# Nanobody variants against a Coriobacteriales DUF4391 domain-containing protein

Target sequence: MLGLPATTEVDRRLPKEAFYRHMEVDAATRRDLTGGVAAITVANSIKPVTTNIADGKTVHEILVLRIDPKGERVPERAVRLVSRATPNKAVIVDGGSGDIAICEEGRLLGARDVERLALNGFDLDMVWDSMLAQVALGEFDGHNVWARIDRREKIDGLRAEVSALDIKARKERQIVRKNELFAQMKKKQAELRRLEEE

Starting nanobody, numbered sequentially: QVQLVETGGGLVQPGGSLRLSCTASGFTVSEYGMHWVRQAPGKGLEWLSGIYGPGGTIFYADSVKGRFTISRDNAKNTLYLQMNSLQPDDTAVYFCAKSLLRYDAGTADYWGQGTQVTVSS

The two are predicted to dock like this:
Amino acid sequence: MLGLPATTEVDRRLPKEAFYRHMEVDAATRRDLTGGVAAITVANSIKPVTTNIADGKTVHEILVLRIDPKGERVPERAVRLVSRATPNKAVIVDGGSGDIAICEEGRLLGARDVERLALNGFDLDMVWDSMLAQVALGEFDGHNVWARIDRREKIDGLRAEVSALDIKARKERQIVRKNELFAQMKKKQAELRRLEEE
Amino acid sequence: QVQLVETGGGLVQPGGSLRLSCTASGFTVSEYGMHWVRQAPGKGLEWLSGIYGPGGTIFYADSVKGRFTISRDNAKNTLYLQMNSLQPDDTAVYFCAKSLLRYDAGTADYWGQGTQVTVSS
Repeated sequence: MLGLPATTEVDRRLPKEAFYRHMEVDAATRRDLTGGVAAITVANSIKPVTTNIADGKTVHEILVLRIDPKGERVPERAVRLVSRATPNKAVIVDGGSGDIAICEEGRLLGARDVERLALNGFDLDMVWDSMLAQVALGEFDGHNVWARIDRREKIDGLRAEVSALDIKARKERQIVRKNELFAQMKKKQAELRRLEEE
Repeated sequence: QVQLVETGGGLVQPGGSLRLSCTASGFTVSEYGMHWVRQAPGKGLEWLSGIYGPGGTIFYADSVKGRFTISRDNAKNTLYLQMNSLQPDDTAVYFCAKSLLRYDAGTADYWGQGTQVTVSS
């Protein structure tokens, strides 16, 4: 899957019960898993013996997990649950849409309709950082990946705030309040310009 | 690389006791579901017990509940099975297994070589 070497292929189906039988799972997440997921499969295993890539200091195996939805797409709660239940680093593929996700440290990173992931790095720590960059940033370089993800999220957040303030100001009928909203928007625009110039 | 090594098997009389050990390397036992499975001569695999998650939640098969005790020592990265009141039907090769997942026994991805337990009158 994802253009990965044939030596990494596993194609092992996992029972859905494995993800909630012995784990505390809230009712909404359990319903999304049982009602929204048709199958969960280990598609690929990326480790030294399957790739000839050196072992990492912290990353020893990367899994590609395919989730086949019952509907059009995999429920987000199901993606988060599968990631929480999986100690190994994992790339999650929506078998319906072709979208990919990484859930790490409570953060959900995703890319639409990705056909390929490159195994970029001299060891599995580097390969994982590159996968984070490919999924979250569309870039092969994994150096300082979390700082770069944080910056991208701040920029996107400021763009959304500016858009929301603009809409709210245009609908505001009271002139004093309208001017206050535009002033707030301009402060956010200035902050956004500074981040974009880095 | 992942490796599991079972020790502590041997010959014991009916009613006797034995303690099995499973030393793990290449992964941390507290991060994965860990379990014991046995295979009697000419029979299939039988799941016996599992210990799951950082909190160490424990489950037993009905056939061994009350007689067998699973435990782990995270500092030694070792899984244990204390077996009491052994009977001839307990004669088998005993395997330690690592699950792919934190909270499950049904997704084993690595096994030890096994250790023979023989209970004879």

All structures and binding changes were computed predictions, not laboratory measurements.

## Leu100 to Phe, Tyr103 to Phe

In the nanobody's CDR3, Leu100 packed against target Leu14 and Leu63, and Tyr103 against target His22 and Met23. With both swapped for Phe, predicted affinity fell sharply, and the starting design remained the parent. No reliable complex was modelled. A rigid ring may have fitted poorly between the target leucines, or the Tyr103 hydroxyl may have mattered.

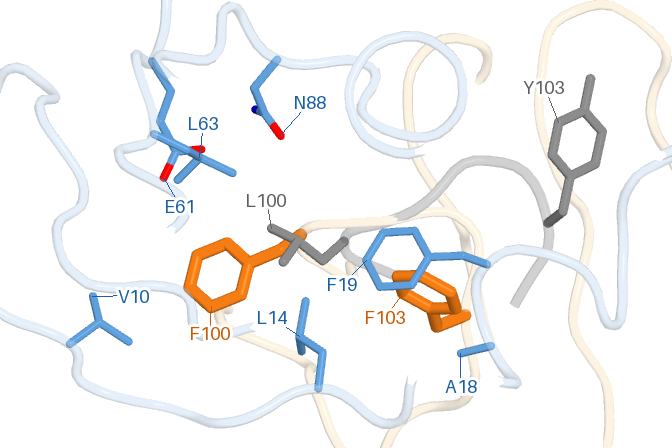
Leu100 to Phe and Tyr103 to Phe (old side chains gray, new orange), with target residues including Leu14, Phe19 and Leu63 in blue. Each close-up shows one of several predicted models, with close polar atoms joined by dashes; only those that persist from model to model count as bonds in the text.

## Tyr103 to His, Asp104 to Val, Gly106 to Tyr

Within CDR3, Tyr103 lay against target His22 and Met23, Asp104 met target Ala18, and Gly106 grazed target Arg12. The three swaps were computed to be strongly unfavorable. The variant could not be placed confidently, so a smaller ring, a lost charge and added bulk all remained possible causes.

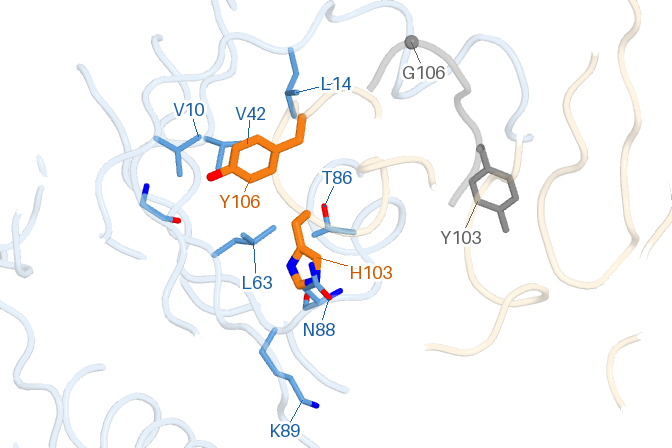
Gly106 to Tyr and Tyr103 to His, overlaid on the parent's pose, with target Leu14, Leu63 and Asn88.

## Phe59 to Asn, Leu100 to His

Polar residues replaced CDR2 Phe59, which rested on target His22, and Leu100, which contacted target Leu14 and Leu63. Predicted affinity fell steeply, leaving no dependable binding geometry. Histidine was plausibly a poor partner for the nonpolar leucines, although its effect was not isolated.

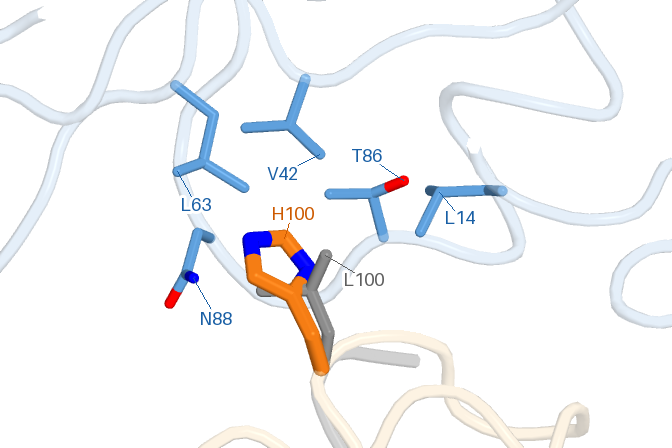
Leu100 to His, overlaid on the parent's pose, with target Leu14, Val42 and Leu63.

## Phe59 to Tyr, Leu100 to Phe

Phe59, on target His22, gained a hydroxyl, while Leu100, on target Leu14 and Leu63, became aromatic. The pair was expected to hurt binding badly. The modelled complex was again uncertain. Both variants carrying Phe100 had fared poorly, hinting that this patch preferred a smaller aliphatic side chain.

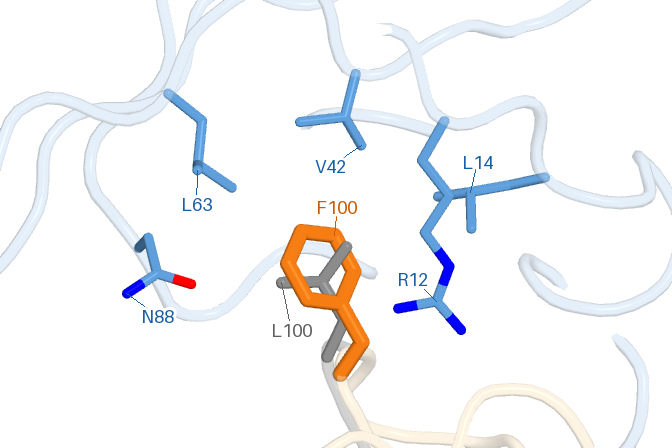
Leu100 to Phe, with target Leu14, Val42 and Leu63.

## Gly55 to Glu, Gly106 to Glu

Glutamate replaced CDR2 Gly55, which had no stable target contact, and CDR3 Gly106, which brushed target Arg12. Predicted affinity rose, and this variant became the parent. Glu106 formed a salt bridge with target Arg21, and binder Leu101 gained packing against target Thr86. Since Glu55 found no steady partner, the new charge pair was the likelier source of the gain.

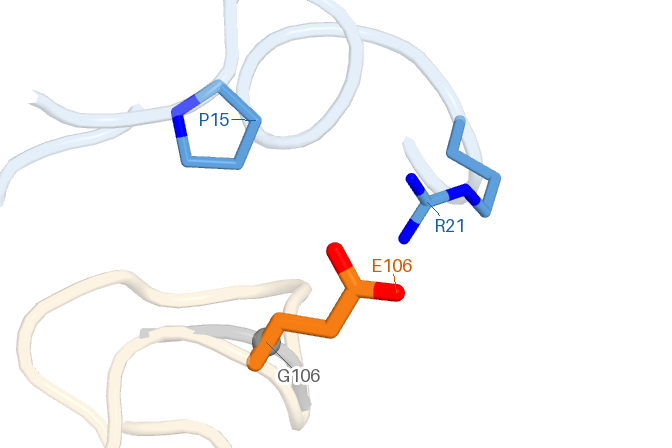
Gly106 to Glu, with target Pro15 and Arg21.

## Arg102 to Tyr, Glu106 to Leu

CDR3 Arg102 hydrogen-bonded to the backbones of target Arg84 and Ala85 and packed against target Ala85 and Pro87, while Glu106 paired with target Arg21. Swapping both was computed to be highly unfavorable. Tyr102 kept the backbone bond to Ala85 and lay along target Ala85, Thr86 and Pro87, but lost the bond to Arg84. Leu106 made a backbone hydrogen bond to target Arg12, and binder Tyr52 left target His22. The new contacts apparently could not replace the lost salt bridge and hydrogen bond.

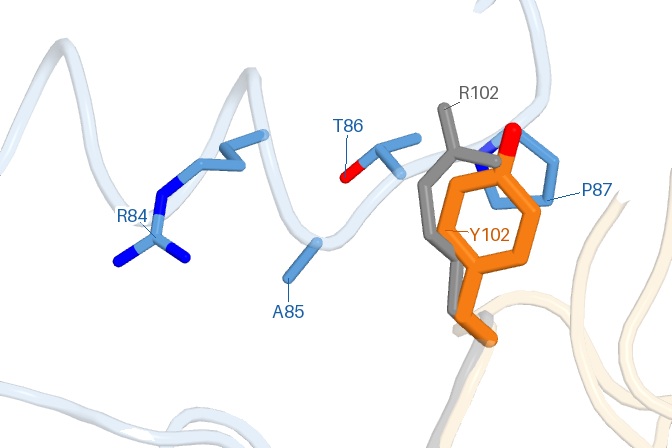
Arg102 to Tyr, with target Arg84 through Pro87.

## Gly26 to Arg, Leu101 to Gly

CDR1 Gly26 made marginal contact with target His60, and CDR3 Leu101 sat against target Ala18, Phe19 and Thr86. After these swaps, predicted affinity fell far below the parent's. No trustworthy pose emerged. Glycine probably removed nonpolar packing and loosened the loop, though Arg26 may have contributed.

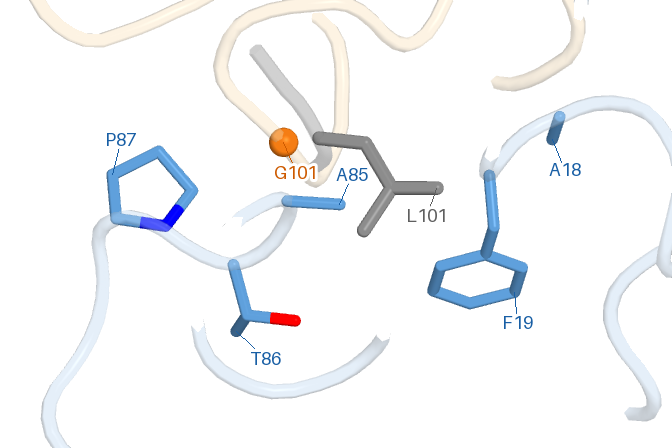
Leu101 to Gly, overlaid on the parent's pose, with target Ala18, Phe19 and Thr86.

## Tyr103 to Val, Tyr110 to Lys

Two CDR3 tyrosines were replaced: Tyr103, on target His22 and Met23, and Tyr110, hydrogen-bonded to target Lys47. The combination was expected to hurt greatly, and its placement was unresolved. Valine may have been too short to reach, and Lys110 may have repelled the target lysine.

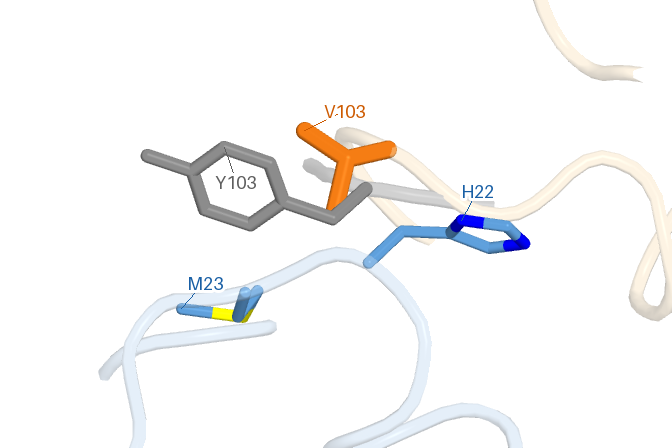
Tyr103 to Val, with target His22 and Met23.

## Leu100 to Tyr, Leu101 to Pro, Tyr103 to Trp

These three CDR3 residues together covered target Leu14, Ala18, Phe19, His22, Met23, Leu63 and Thr86. Swapping them made predicted affinity fall heavily. Without a credible complex, crowding by the larger rings and backbone strain from proline were only conjectures.

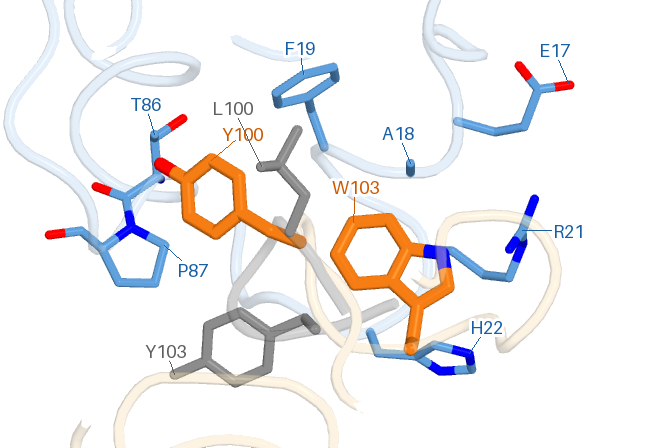
Tyr103 to Trp and Leu100 to Tyr, overlaid on the parent's pose, with target Ala18, Phe19 and His22.

## Gly26 to Leu, Leu101 to Val

Gly26, just reaching target His60, was enlarged, and Leu101, on target Ala18, Phe19 and Thr86, was shortened. Predicted affinity was essentially unchanged, and the parent was kept. Leu26 packed against His60, while Val101 retained Ala18 and Phe19 but not Thr86. Binder Tyr110 gained a hydrogen bond to target Glu61, whereas Tyr52 lost target His22 and Leu100 lost target Leu14. Gains and losses may have cancelled.

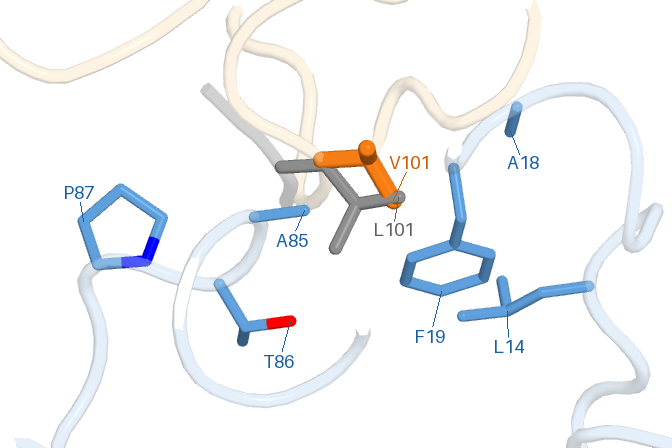
Leu101 to Val, with target Ala18, Phe19 and Thr86.

## Tyr32 to Leu, Thr107 to Arg

CDR1 Tyr32 leaned on target Pro87 and hydrogen-bonded to target Asn88, and CDR3 Thr107 touched target Leu14. The variant was computed to be very unfavorable and had no well-defined pose. Leucine lacked tyrosine's hydrogen-bonding hydroxyl, and arginine may have been too large and charged for a nonpolar neighbor.

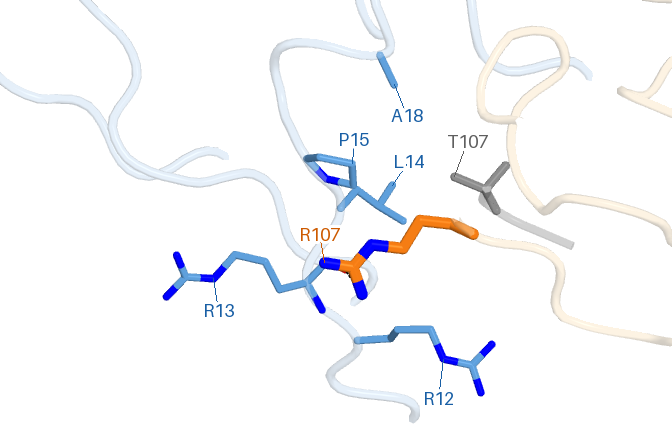
Thr107 to Arg, with target Arg12, Arg13 and Leu14.

## Ser30 to Arg, Tyr52 to Ala, Phe59 to Leu

CDR1 Ser30 had no persistent target contact, whereas CDR2 Tyr52 and Phe59 both packed against target His22. Together the swaps were expected to help, and all three passed into the new parent. Leu59 stayed on His22, neither Arg30 nor Ala52 engaged the target steadily, and binder Leu101 lost target Thr86. These contacts did not explain the gain, although less crowding around His22 was a possibility.

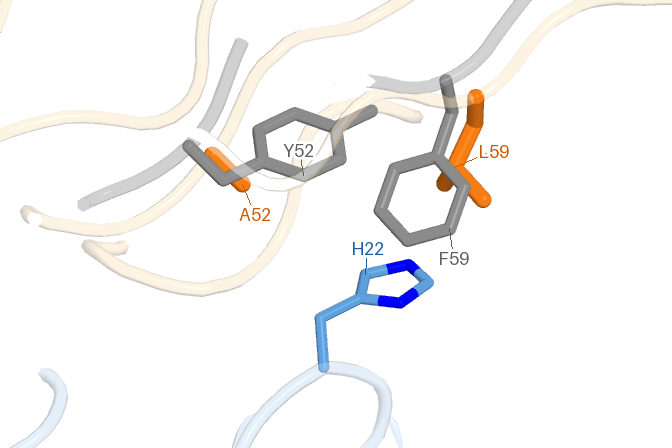
Phe59 to Leu and Tyr52 to Ala, with target His22.

## Arg102 to Tyr, Tyr103 to Met, Tyr110 to Asp

In the parent, Arg102 engaged target Arg84, Ala85 and Pro87, Tyr103 contacted target His22, Met23 and Ala85, and Tyr110 bonded to target Lys47. Predicted affinity fell drastically when all three were swapped. The structure was too uncertain to interpret, but losing the arginine's hydrogen bond and the ring at 103 were plausible costs.

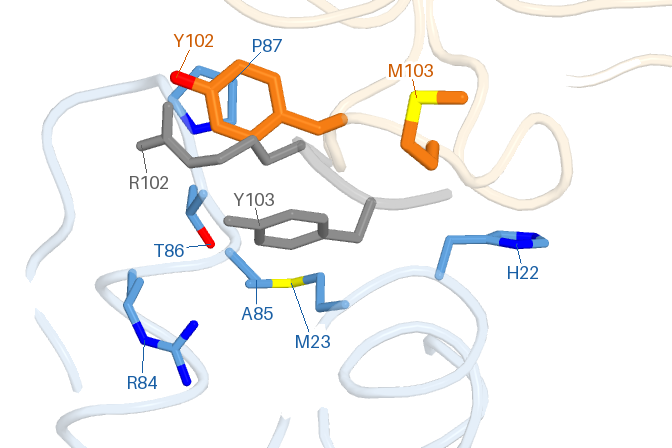
Arg102 to Tyr and Tyr103 to Met, with target His22, Met23, Arg84 and Ala85.

## Glu31 to Phe, Asp104 to Gln

CDR1 Glu31 skimmed target Pro87, while Asp104 touched target Ala18 and, in this parent, formed a salt bridge with target Arg21. Replacing both acids was computed to be strongly unfavorable. Phe31 still only skimmed Pro87, and Gln104 packed against target Ala18 and Phe19 without the bridge. The nanobody shifted: Tyr32 lost target Asn88 and Leu101 lost target Ala18, while Arg102 bonded to the target Pro87 backbone and Thr107 met target Leu14. The charge pair may have helped hold CDR3 in position.

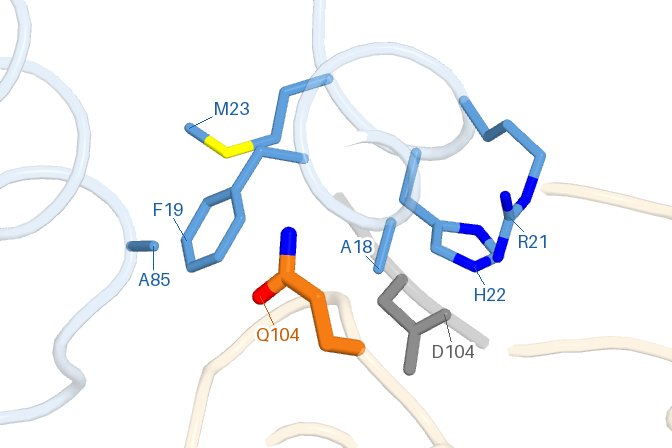
Asp104 to Gln, with target Ala18, Phe19 and Arg21.

## Glu31 to Leu, Glu106 to Trp

Hydrophobic residues replaced Glu31, at the edge of target Pro87, and Glu106, packed against and salt-bridged to target Arg21. A large fall in predicted affinity followed, with no reliable pose. Losing the bridge probably contributed, but the starting design had been placed confidently without it, so tryptophan's bulk or the swap at 31 may also have mattered.

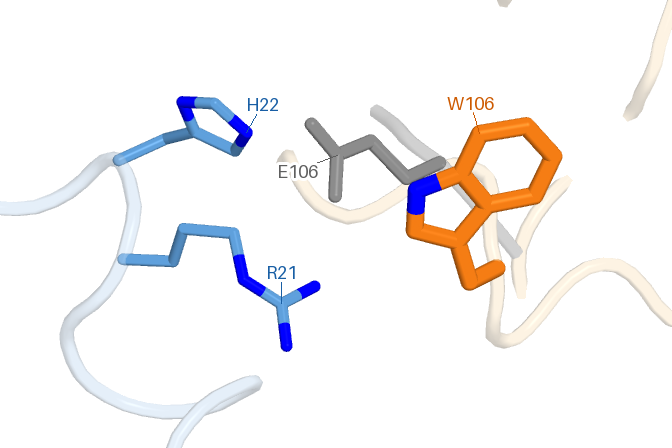
Glu106 to Trp, with target Arg21 and His22.

## Glu31 to His, Leu59 to Phe

Glu31, lightly touching target Pro87, became histidine, and Leu59, on target His22, reverted to phenylalanine. This was expected to hurt severely. No convincing complex was available to explain it. Phe59 had been tolerated in earlier parents, and every variant replacing Glu31 had fared badly, suggesting that the acid mattered more than its slight contact implied.

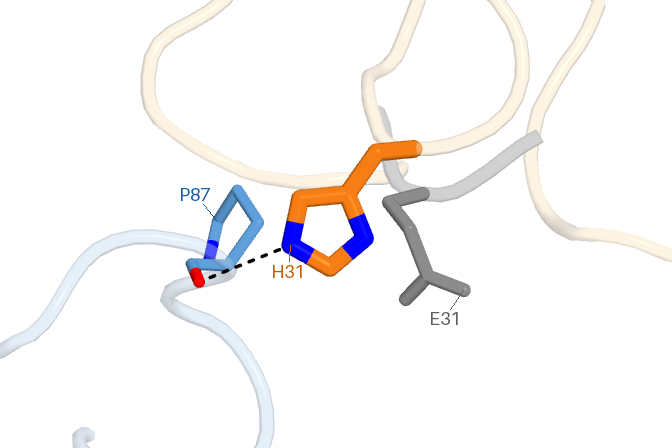
Glu31 to His, with target Pro87.

## Gly26 to Tyr, Leu59 to Glu

Gly26 scarcely reached target His60, and Leu59 rested on target His22. The two swaps were computed to be favorable and were kept. Tyr26 packed against His60, and Glu59 added a hydrogen bond to His22 while preserving the packing there, although binder Leu100 lost target Leu63. Histidine offers both a flat ring and hydrogen-bonding nitrogens, so either swap could have supplied the gain.

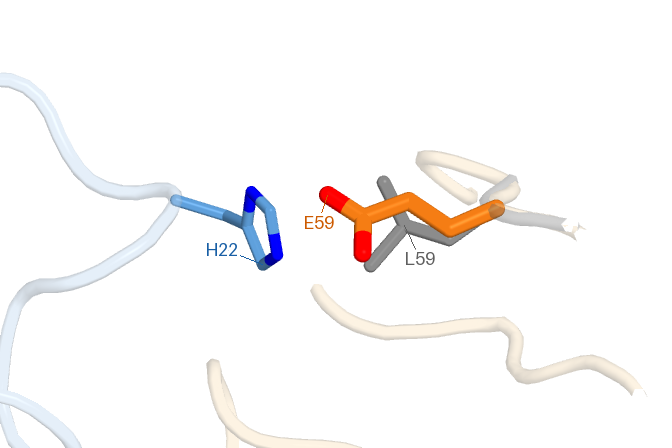
Leu59 to Glu, with target His22.

## Final design

The last variant was the best overall, with predicted affinity far above that of the start and a confidently modelled interface. It carried Gly26 to Tyr, Ser30 to Arg, Tyr52 to Ala, Gly55 to Glu, Phe59 to Glu and Gly106 to Glu.

Final sequence: QVQLVETGGGLVQPGGSLRLSCTASYFTVREYGMHWVRQAPGKGLEWLSGIAGPEGTIEYADSVKGRFTISRDNAKNTLYLQMNSLQPDDTAVYFCAKSLLRYDAETADYWGQGTQVTVSS

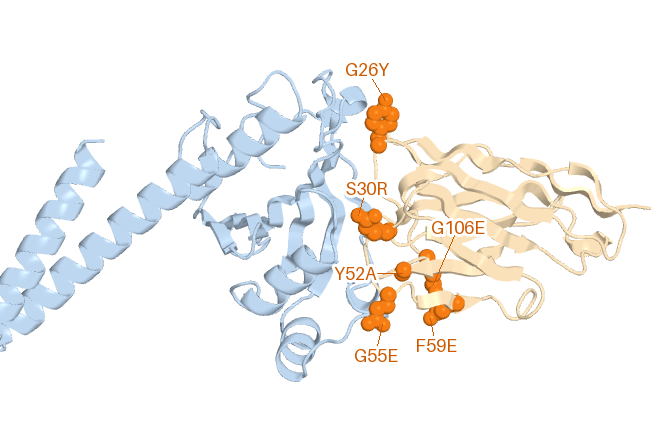
The final complex, with the target pale blue, the nanobody pale orange and side chains differing from the start as orange spheres.

## What the predictions favored

CDR3 carried most of the modelled interface. The predictions favored leucine at 100 against target Leu14, an aliphatic residue at 101 against target Ala18 and Phe19, and tyrosine at 103 against target His22 and Met23. Around this core, they favored arginine at 102 for the target Arg84 backbone, acids at 104 and 106 for target Arg21, and hydrogen-bonding tyrosines at 32 (target Asn88) and 110 (target Lys47 and Glu61).

At the margins, the preferred design placed Tyr26 on target His60 and a hydrogen-bonding Glu59 on target His22, with a small residue at 52. Binder Arg30 and Glu55 were carried along without evidence of a contribution of their own.

The predictions argued against rings at 100, glycine or proline at 101, arginine at 107, removing the acids facing target Arg21, and replacing binder Glu31, Tyr32, Arg102, Tyr103 or Tyr110. Because every variant combined swaps, each of these preferences remained an inference.